A binder for this site on a DUF2487 domain-containing protein from Bacillales had to cover a chemically mixed surface. Methionine, alanine and tyrosine side chains lay among acidic and basic ones, and an adjoining loop exposed its backbone. Nonpolar groups had to be buried without depriving the polar groups beside them of partners.

Target sequence: MKWVSADIEMYMKAREYVDTVIVPLIPITFKGDMIPTVEMGEFISILASELEREYKGRLIVLPAFTYLREEEPSTLINRVNLWNNNLLQDGIKNVVLLTSDSDWKLNEKDVQATLLWVPSISFKDLDKKYIEQMVKSQMKSIHSLVINLWKKES

The starting binder was an 88-residue miniprotein: SSLEEARRKLEEAIRKLEAAREKAAKKSEELKRVIERLLAKNREVLASGKGLEEKLEDFQVMAYILGLWAEGGKPGDPEPFREKLDAN

Predicted complex (target, then binder):
Amino acid sequence: MKWVSADIEMYMKAREYVDTVIVPLIPITFKGDMIPTVEMGEFISILASELEREYKGRLIVLPAFTYLREEEPSTLINRVNLWNNNLLQDGIKNVVLLTSDSDWKLNEKDVQATLLWVPSISFKDLDKKYIEQMVKSQMKSIHSLVINLWKKES
Amino acid sequence: SSLEEARRKLEEAIRKLEAAREKAAKKSEELKRVIERLLAKNREVLASGKGLEEKLEDFQVMAYILGLWAEGGKPGDPEPFREKLDAN
Repeated sequence: MKWVSADIEMYMKAREYVDTVIVPLIPITFKGDMIPTVEMGEFISILASELEREYKGRLIVLPAFTYLREEEPSTLINRVNLWNNNLLQDGIKNVVLLTSDSDWKLNEKDVQATLLWVPSISFKDLDKKYIEQMVKSQMKSIHSLVINLWKKES
Repeated sequence: SSLEEARRKLEEAIRKLEAAREKAAKKSEELKRVIERLLAKNREVLASGKGLEEKLEDFQVMAYILGLWAEGGKPGDPEPFREKLDAN
């Protein structure tokens, strides 16, 4: 399900079947590594779209949580933990943060939600077919983690 | 009309479930069987009319979610649907 009114209208009647929220974490910077940062966000957006398609009707993909890469890590961690705690109180069973930014992985111990870290790829000089193959490869790893997450709830 | 409208909505839910069943047959025998049980229950309620208006929303929601799961590449665990069908 997507964060659009038509999908949410149905979600409000179907909460028991839709138990997982995906929060894409998308970095922004105007410093010297802008292109790699943009590509990181583009890759996460593609993966989030594929997750919504593969698990239609079981999860909601939220609009991106956007942040400056230069923000203090403790500020970012406190904000995503606030989101996690509020979503769980509202009946969500699993909150999954989707990122390619290694700074999140370095601070994973302080993050209360499930952190789904995937290595970023460069789109420079890559054709569309190779990008599709890389997306499919990452989806295999993501699929295993998501399935294990849902099995622990049963 | 209120009952005639509810019958039309239940018929639409049945058509959605029939389409979902065909898609599910290609992916998951377990999902297909849950959809078939829901079809049988919807058809029973349609024929009897008993409790139709009270049950319609639940049937519409289940048909909608099962339709999405049948379209997806990785359908969810159908056990919650079995529990709901067994409770009715």

All structures and binding effects described here were inferred by computation, and none was observed in an experiment.

In the starting model, the binder's third helix supplied much of the interface. Its V61, Y64 and I65 covered a helical patch formed by target M10, K13, A14 and Y17, while its L68 and W69 reached the target loop around G57. In the following binder loop, G73 and K74 made backbone hydrogen bonds with target E54. From the fourth helix, P80 and F81 rested against target Y17, and K84 formed a salt bridge with target E16. Each round mutated the best binder so far, called the reference, beginning with this design.

In the first round, G73S left predicted binding to the target essentially unchanged. The serine kept the glycine's backbone hydrogen bond with target E54 and added another to the same residue, but binder K74 stopped packing against E54. The gain and loss may have offset each other, and a hydrogen bond near solvent often earns little because it replaces one to water. The starting design remained the reference.

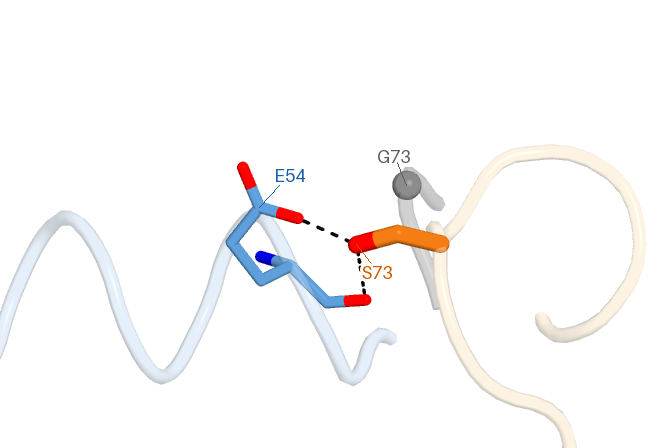
G73S beside target E54, with the old side chain in gray, the new one in orange and target residues in blue. Throughout, dashed lines are the polar contacts of just the one model drawn; the text goes by what most predictions agree on, which may be fewer bonds.

K74L brought no appreciable change from the reference in predicted binding. The lysine in this loop had lain against target E54, Y55 and H143. Leucine retained the backbone bond and the contacts with Y55 and H143 but not the packing against E54; elsewhere, binder M62 met target Y17 and binder W69 met target R58. Lysine's hydrocarbon stem, which leucine could imitate, seemed to contribute more than its charge. The mutation was not kept.

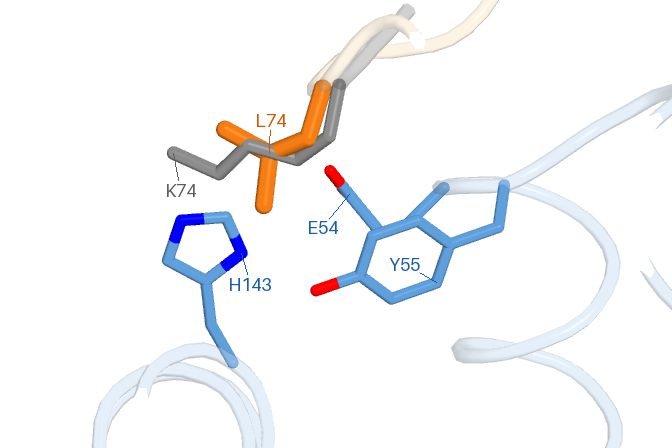
K74L with target E54, Y55 and H143.

W69R was predicted to be favorable for binding. The tryptophan on the third helix had leaned on target G57 and hydrogen-bonded to its backbone. Arginine preserved both interactions, reached the backbone of target Y17 as well, and lay alongside target R58, while binder I65 gained contact with G57. A flexible side chain with several hydrogen-bond donors plausibly suited these backbone carbonyls well enough to outweigh the nearby positive charge of R58. The W69R binder became the reference.

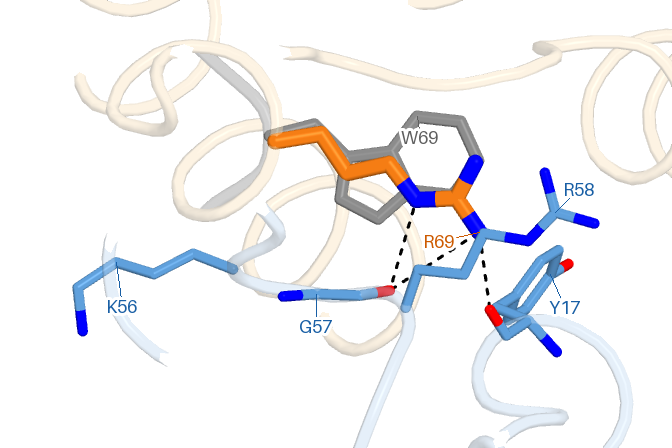
W69R among target Y17, K56, G57 and R58.

In the model, L68D appeared to leave the binder no better or worse at binding. Leucine at this third-helix position had covered target K56 and G57, whereas the shorter aspartate touched only K56. No salt bridge formed, although a negative charge near that lysine may have compensated for the lost nonpolar contact. Leucine was retained.

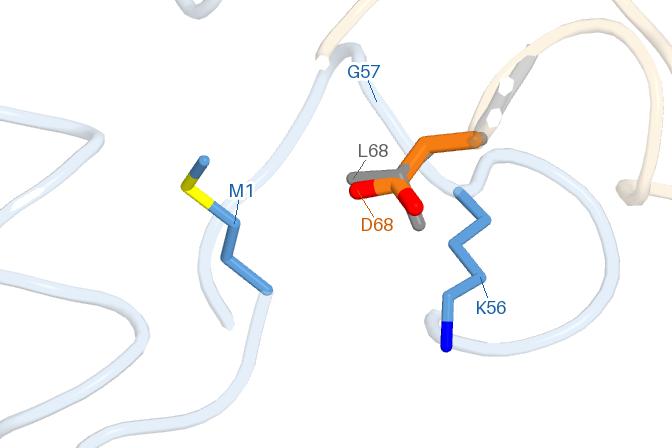
L68D near target M1, K56 and G57.

Against the target, the G76Y form was predicted to perform on a par with the reference. This loop glycine had only grazed target R58, and the tyrosine found no lasting partner on the target. Neighboring binder D77 gained a salt bridge with R58, without evident benefit. An aromatic ring apparently had little to offer where it had no surface to cover, and the mutation was dropped.

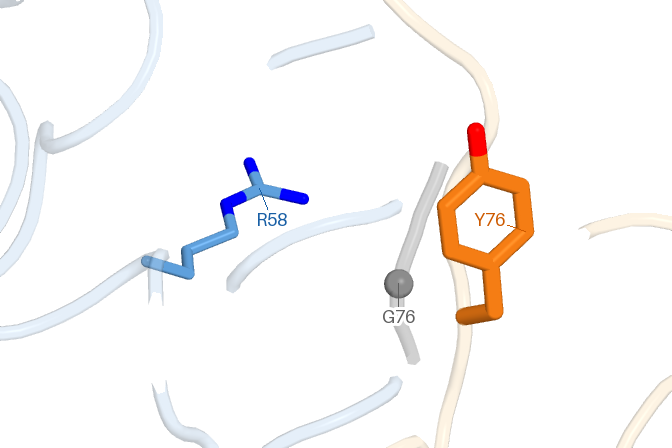
G76Y near target R58.

With L68K in place, the binder underperformed the reference in the prediction. Lysine gained a salt bridge with target D7, and binder I65 picked up target M1. However, the lysine lost leucine's contact with target G57 and brought its charge close to target K56, which it still touched. Since aspartate had also given up G57 without penalty, repulsion from K56 was the likelier cause. The reference kept L68.

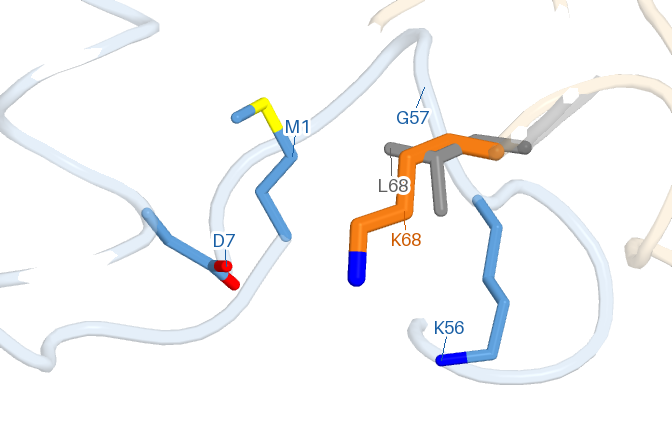
L68K with target M1, D7, K56 and G57.

G73Y weakened predicted binding. The tyrosine kept the backbone bond with target E54 and laid its ring against that residue, but the binder settled into a different position. Binder V61 lost target A14 and Y17, and binder I65 also lost Y17. Binder V34 and L38 met Y17 instead, and binder E30 paired with target R58. Position 73 had accommodated glycine and serine, so the bulk of the ring probably displaced the third helix from its patch. The mutation was rejected.

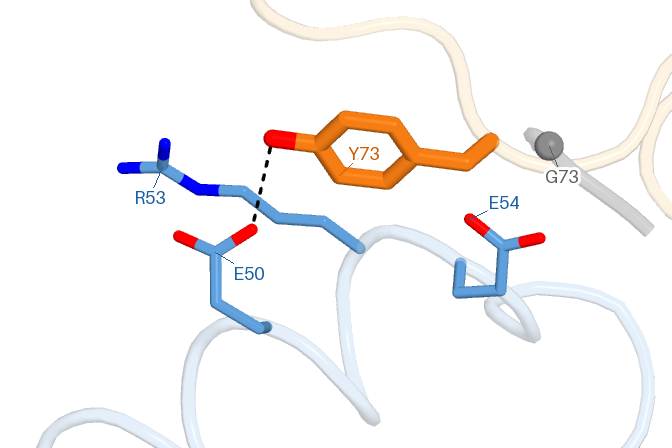
G73Y beside target E50, R53 and E54.

R69L was a large regression from the reference in predicted binding. Arginine had hydrogen-bonded to the backbone of target Y17 and G57, which a leucine side chain cannot do. The variant could not be placed on the target with any certainty, so its contacts could not be read. Tryptophan and arginine both carried a donor, suggesting that this part of the target needed a polar partner. R69 stayed.

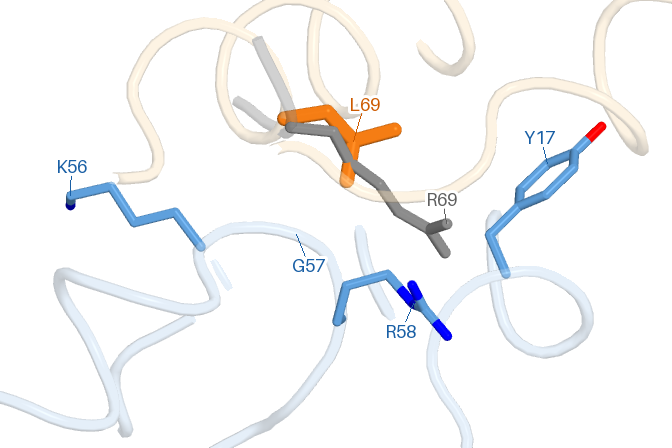
R69L with target Y17, K56, G57 and R58.

R69Q was about neutral for predicted binding. Glutamine kept the packing and backbone hydrogen bond at target G57, gave up the bond to target Y17, and no longer placed a positive charge against target R58. A positive charge therefore seemed dispensable, and relief from repulsion may have balanced the lost bond. Every tolerated residue at position 69 had donated to the G57 backbone, although arginine and glutamine suited the site better than bulky tryptophan. The reference was unchanged.

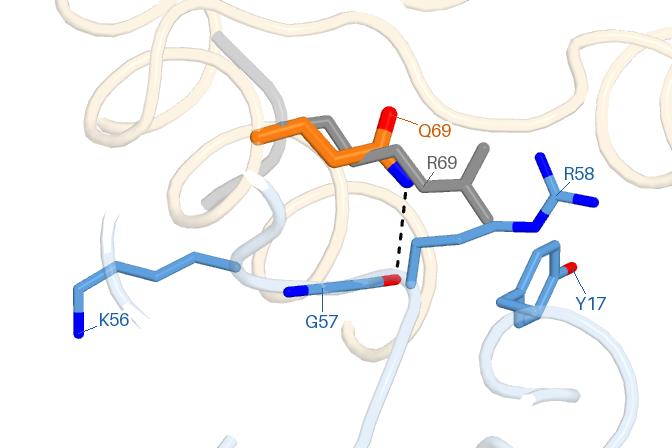
R69Q with target Y17, K56, G57 and R58.

In the model, E71L appeared to leave the binder much worse at binding. The glutamate, near the end of the third helix, had made only marginal contact with target K56. Leucine made no persistent target contact, and the binder moved on the surface. A longer-range attraction to K56 may have been lost, but the direct contacts did not explain so large an effect. E71 was retained.

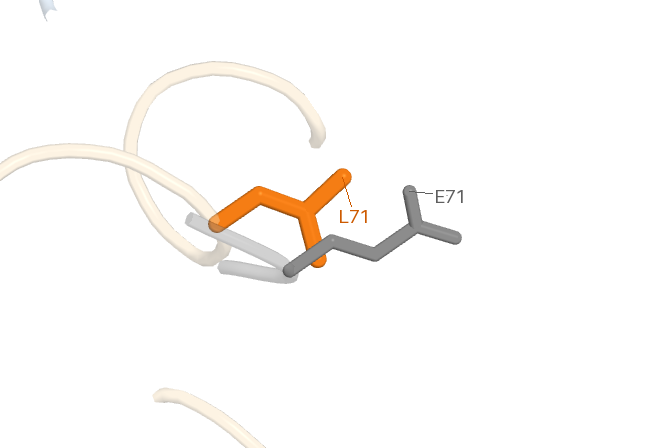
E71L, with the old binder laid onto the new pose and no target residue close enough to be drawn.

The E57W form was predicted to perform worse than the reference. Binder E57, early in the third helix, had just brushed target K13. Tryptophan lay against that lysine, but binder I65 lost its contact with target G57. The ring removed a complementary charge and may have nudged the helix away from the target loop. The mutation was discarded.

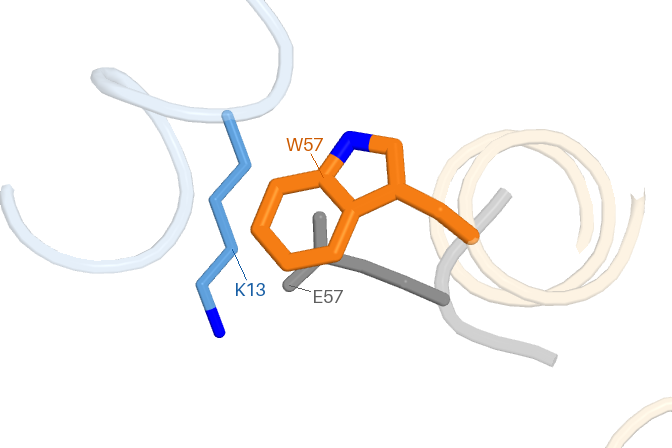
E57W against target K13.

With K74R in place, the binder was predicted to outperform the reference. Arginine preserved the backbone bond with target E54 and the contacts with target Y55 and H143. It no longer packed against E54, but it added a hydrogen bond to H143. Its longer reach and flat guanidinium group probably let it cover the aromatic residues while satisfying a polar partner that lysine had not engaged. The W69R+K74R binder became the reference.

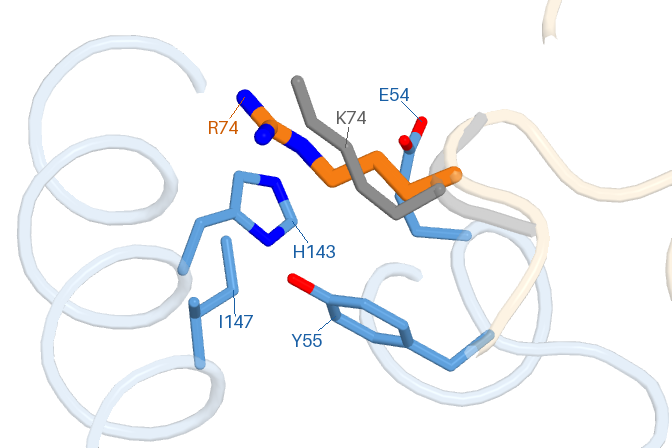
K74R with target E54, Y55, H143 and I147.

R74L weakened predicted binding relative to this reference. Leucine retained only a glancing contact with target E54, losing the backbone bond and the interactions with target Y55 and H143. A salt bridge between binder E57 and target K13, present in this reference, also disappeared. Leucine had earlier matched lysine, in a binder that still carried W69, but it now faced a higher standard. Both results fitted the idea that arginine offered a hydrogen bond to H143 that neither alternative supplied. R74 stayed.

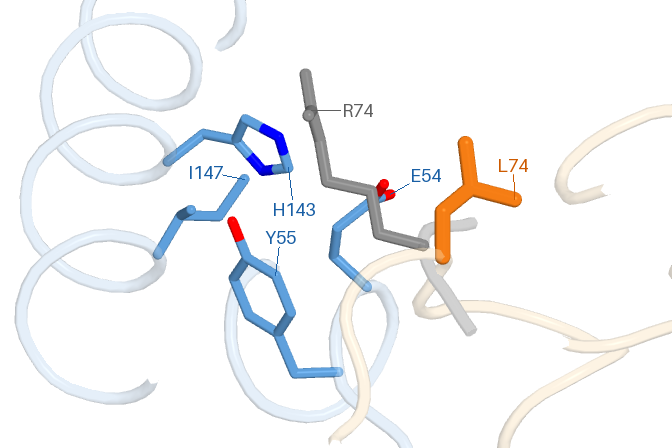
R74L with target E54, Y55, H143 and I147.

L38A was a severe regression from the reference in the prediction. This second-helix leucine had no regular contact with the target, yet the alanine variant yielded no reliable bound arrangement. Interface contacts could not account for that. Shortening the side chain may have removed support within the binder's own helical bundle. L38 was kept.

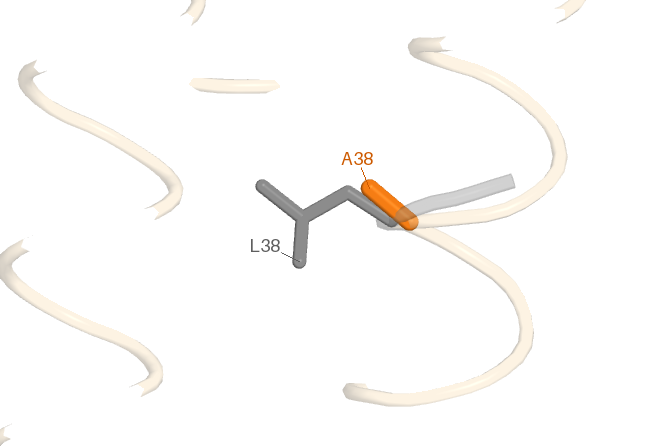
L38A, with the variant laid onto the earlier design's pose and no target residue close enough to be drawn.

I65M was favorable for predicted binding. Isoleucine, in the middle of the third helix, had contacted target A14, Y17 and G57. Methionine kept all of these and extended to target M1. Its longer, unbranched side chain probably filled the space between the target's helix and loops more completely while remaining nonpolar. The W69R+K74R+I65M binder became the reference.

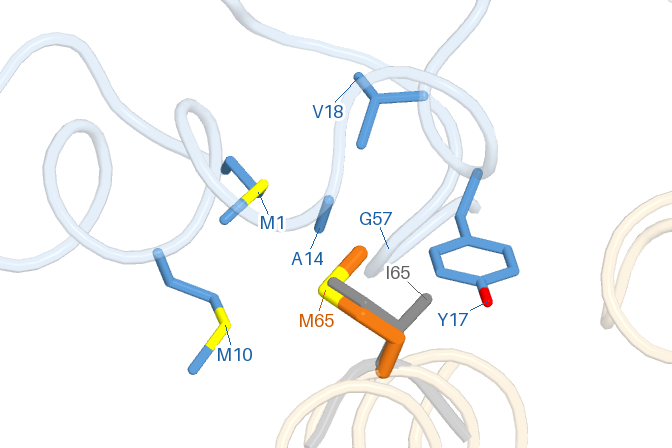
I65M among target M1, M10, A14, Y17, V18 and G57.

In the model, K84L appeared to leave the binder far worse at binding. The fourth-helix lysine had formed a salt bridge with target E16 in the starting design, though by now it only skimmed E16 and target Y17. Leucine settled against Y17, while binder M62 lost its own contact with that ring. Removing a positive charge near E16 may have contributed, but these modest changes did not fully explain the size of the loss. K84 was retained.

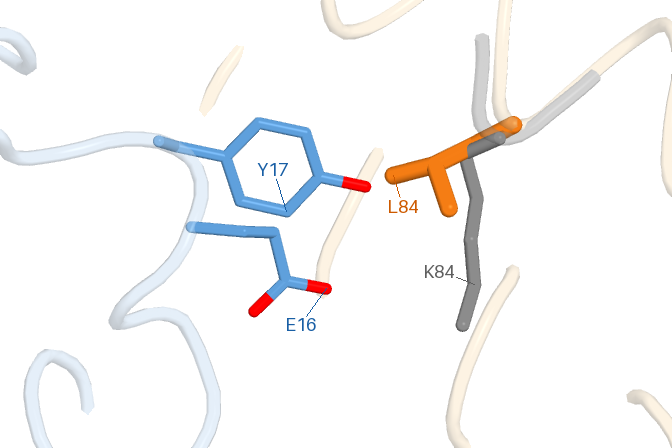
K84L beside target E16 and Y17.

The best design overall was W69R+K74R+I65M. It was predicted to bind far better than the starting design, and its interface was modelled with confidence. In that model, binder R74 also formed a salt bridge with target E54.

Final sequence: SSLEEARRKLEEAIRKLEAAREKAAKKSEELKRVIERLLAKNREVLASGKGLEEKLEDFQVMAYMLGLRAEGGRPGDPEPFREKLDAN

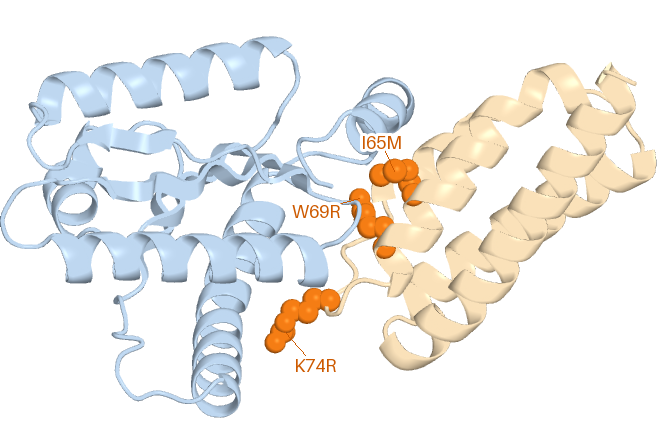
The whole final complex, with the target in pale blue, the binder in pale orange and the side chains that differ from the start as orange spheres.

Taken together, the predictions favored a nonpolar helical face with hydrogen-bond donors beside it. Binder V61, M62, Y64, P80 and F81 covered the target patch from M10 to Y17, although their individual contributions were not tested. Position 65 did better with flexible methionine, which reached target M1. Position 69 called for a slender donor to the target G57 backbone, either arginine or glutamine. The loop favored a small residue at 73 and arginine at 74, both bonded through the backbone to target E54, with the arginine also engaging target Y55 and H143. Position 68 accepted leucine or aspartate beside target K56.

The predictions disfavored a positive charge at binder position 68, leucine at 69 and bulky rings at 57 or 73. They also argued against replacing binder E71 or K84 with leucine, or trimming L38 to alanine, even though those residues made little or no direct contact with the target.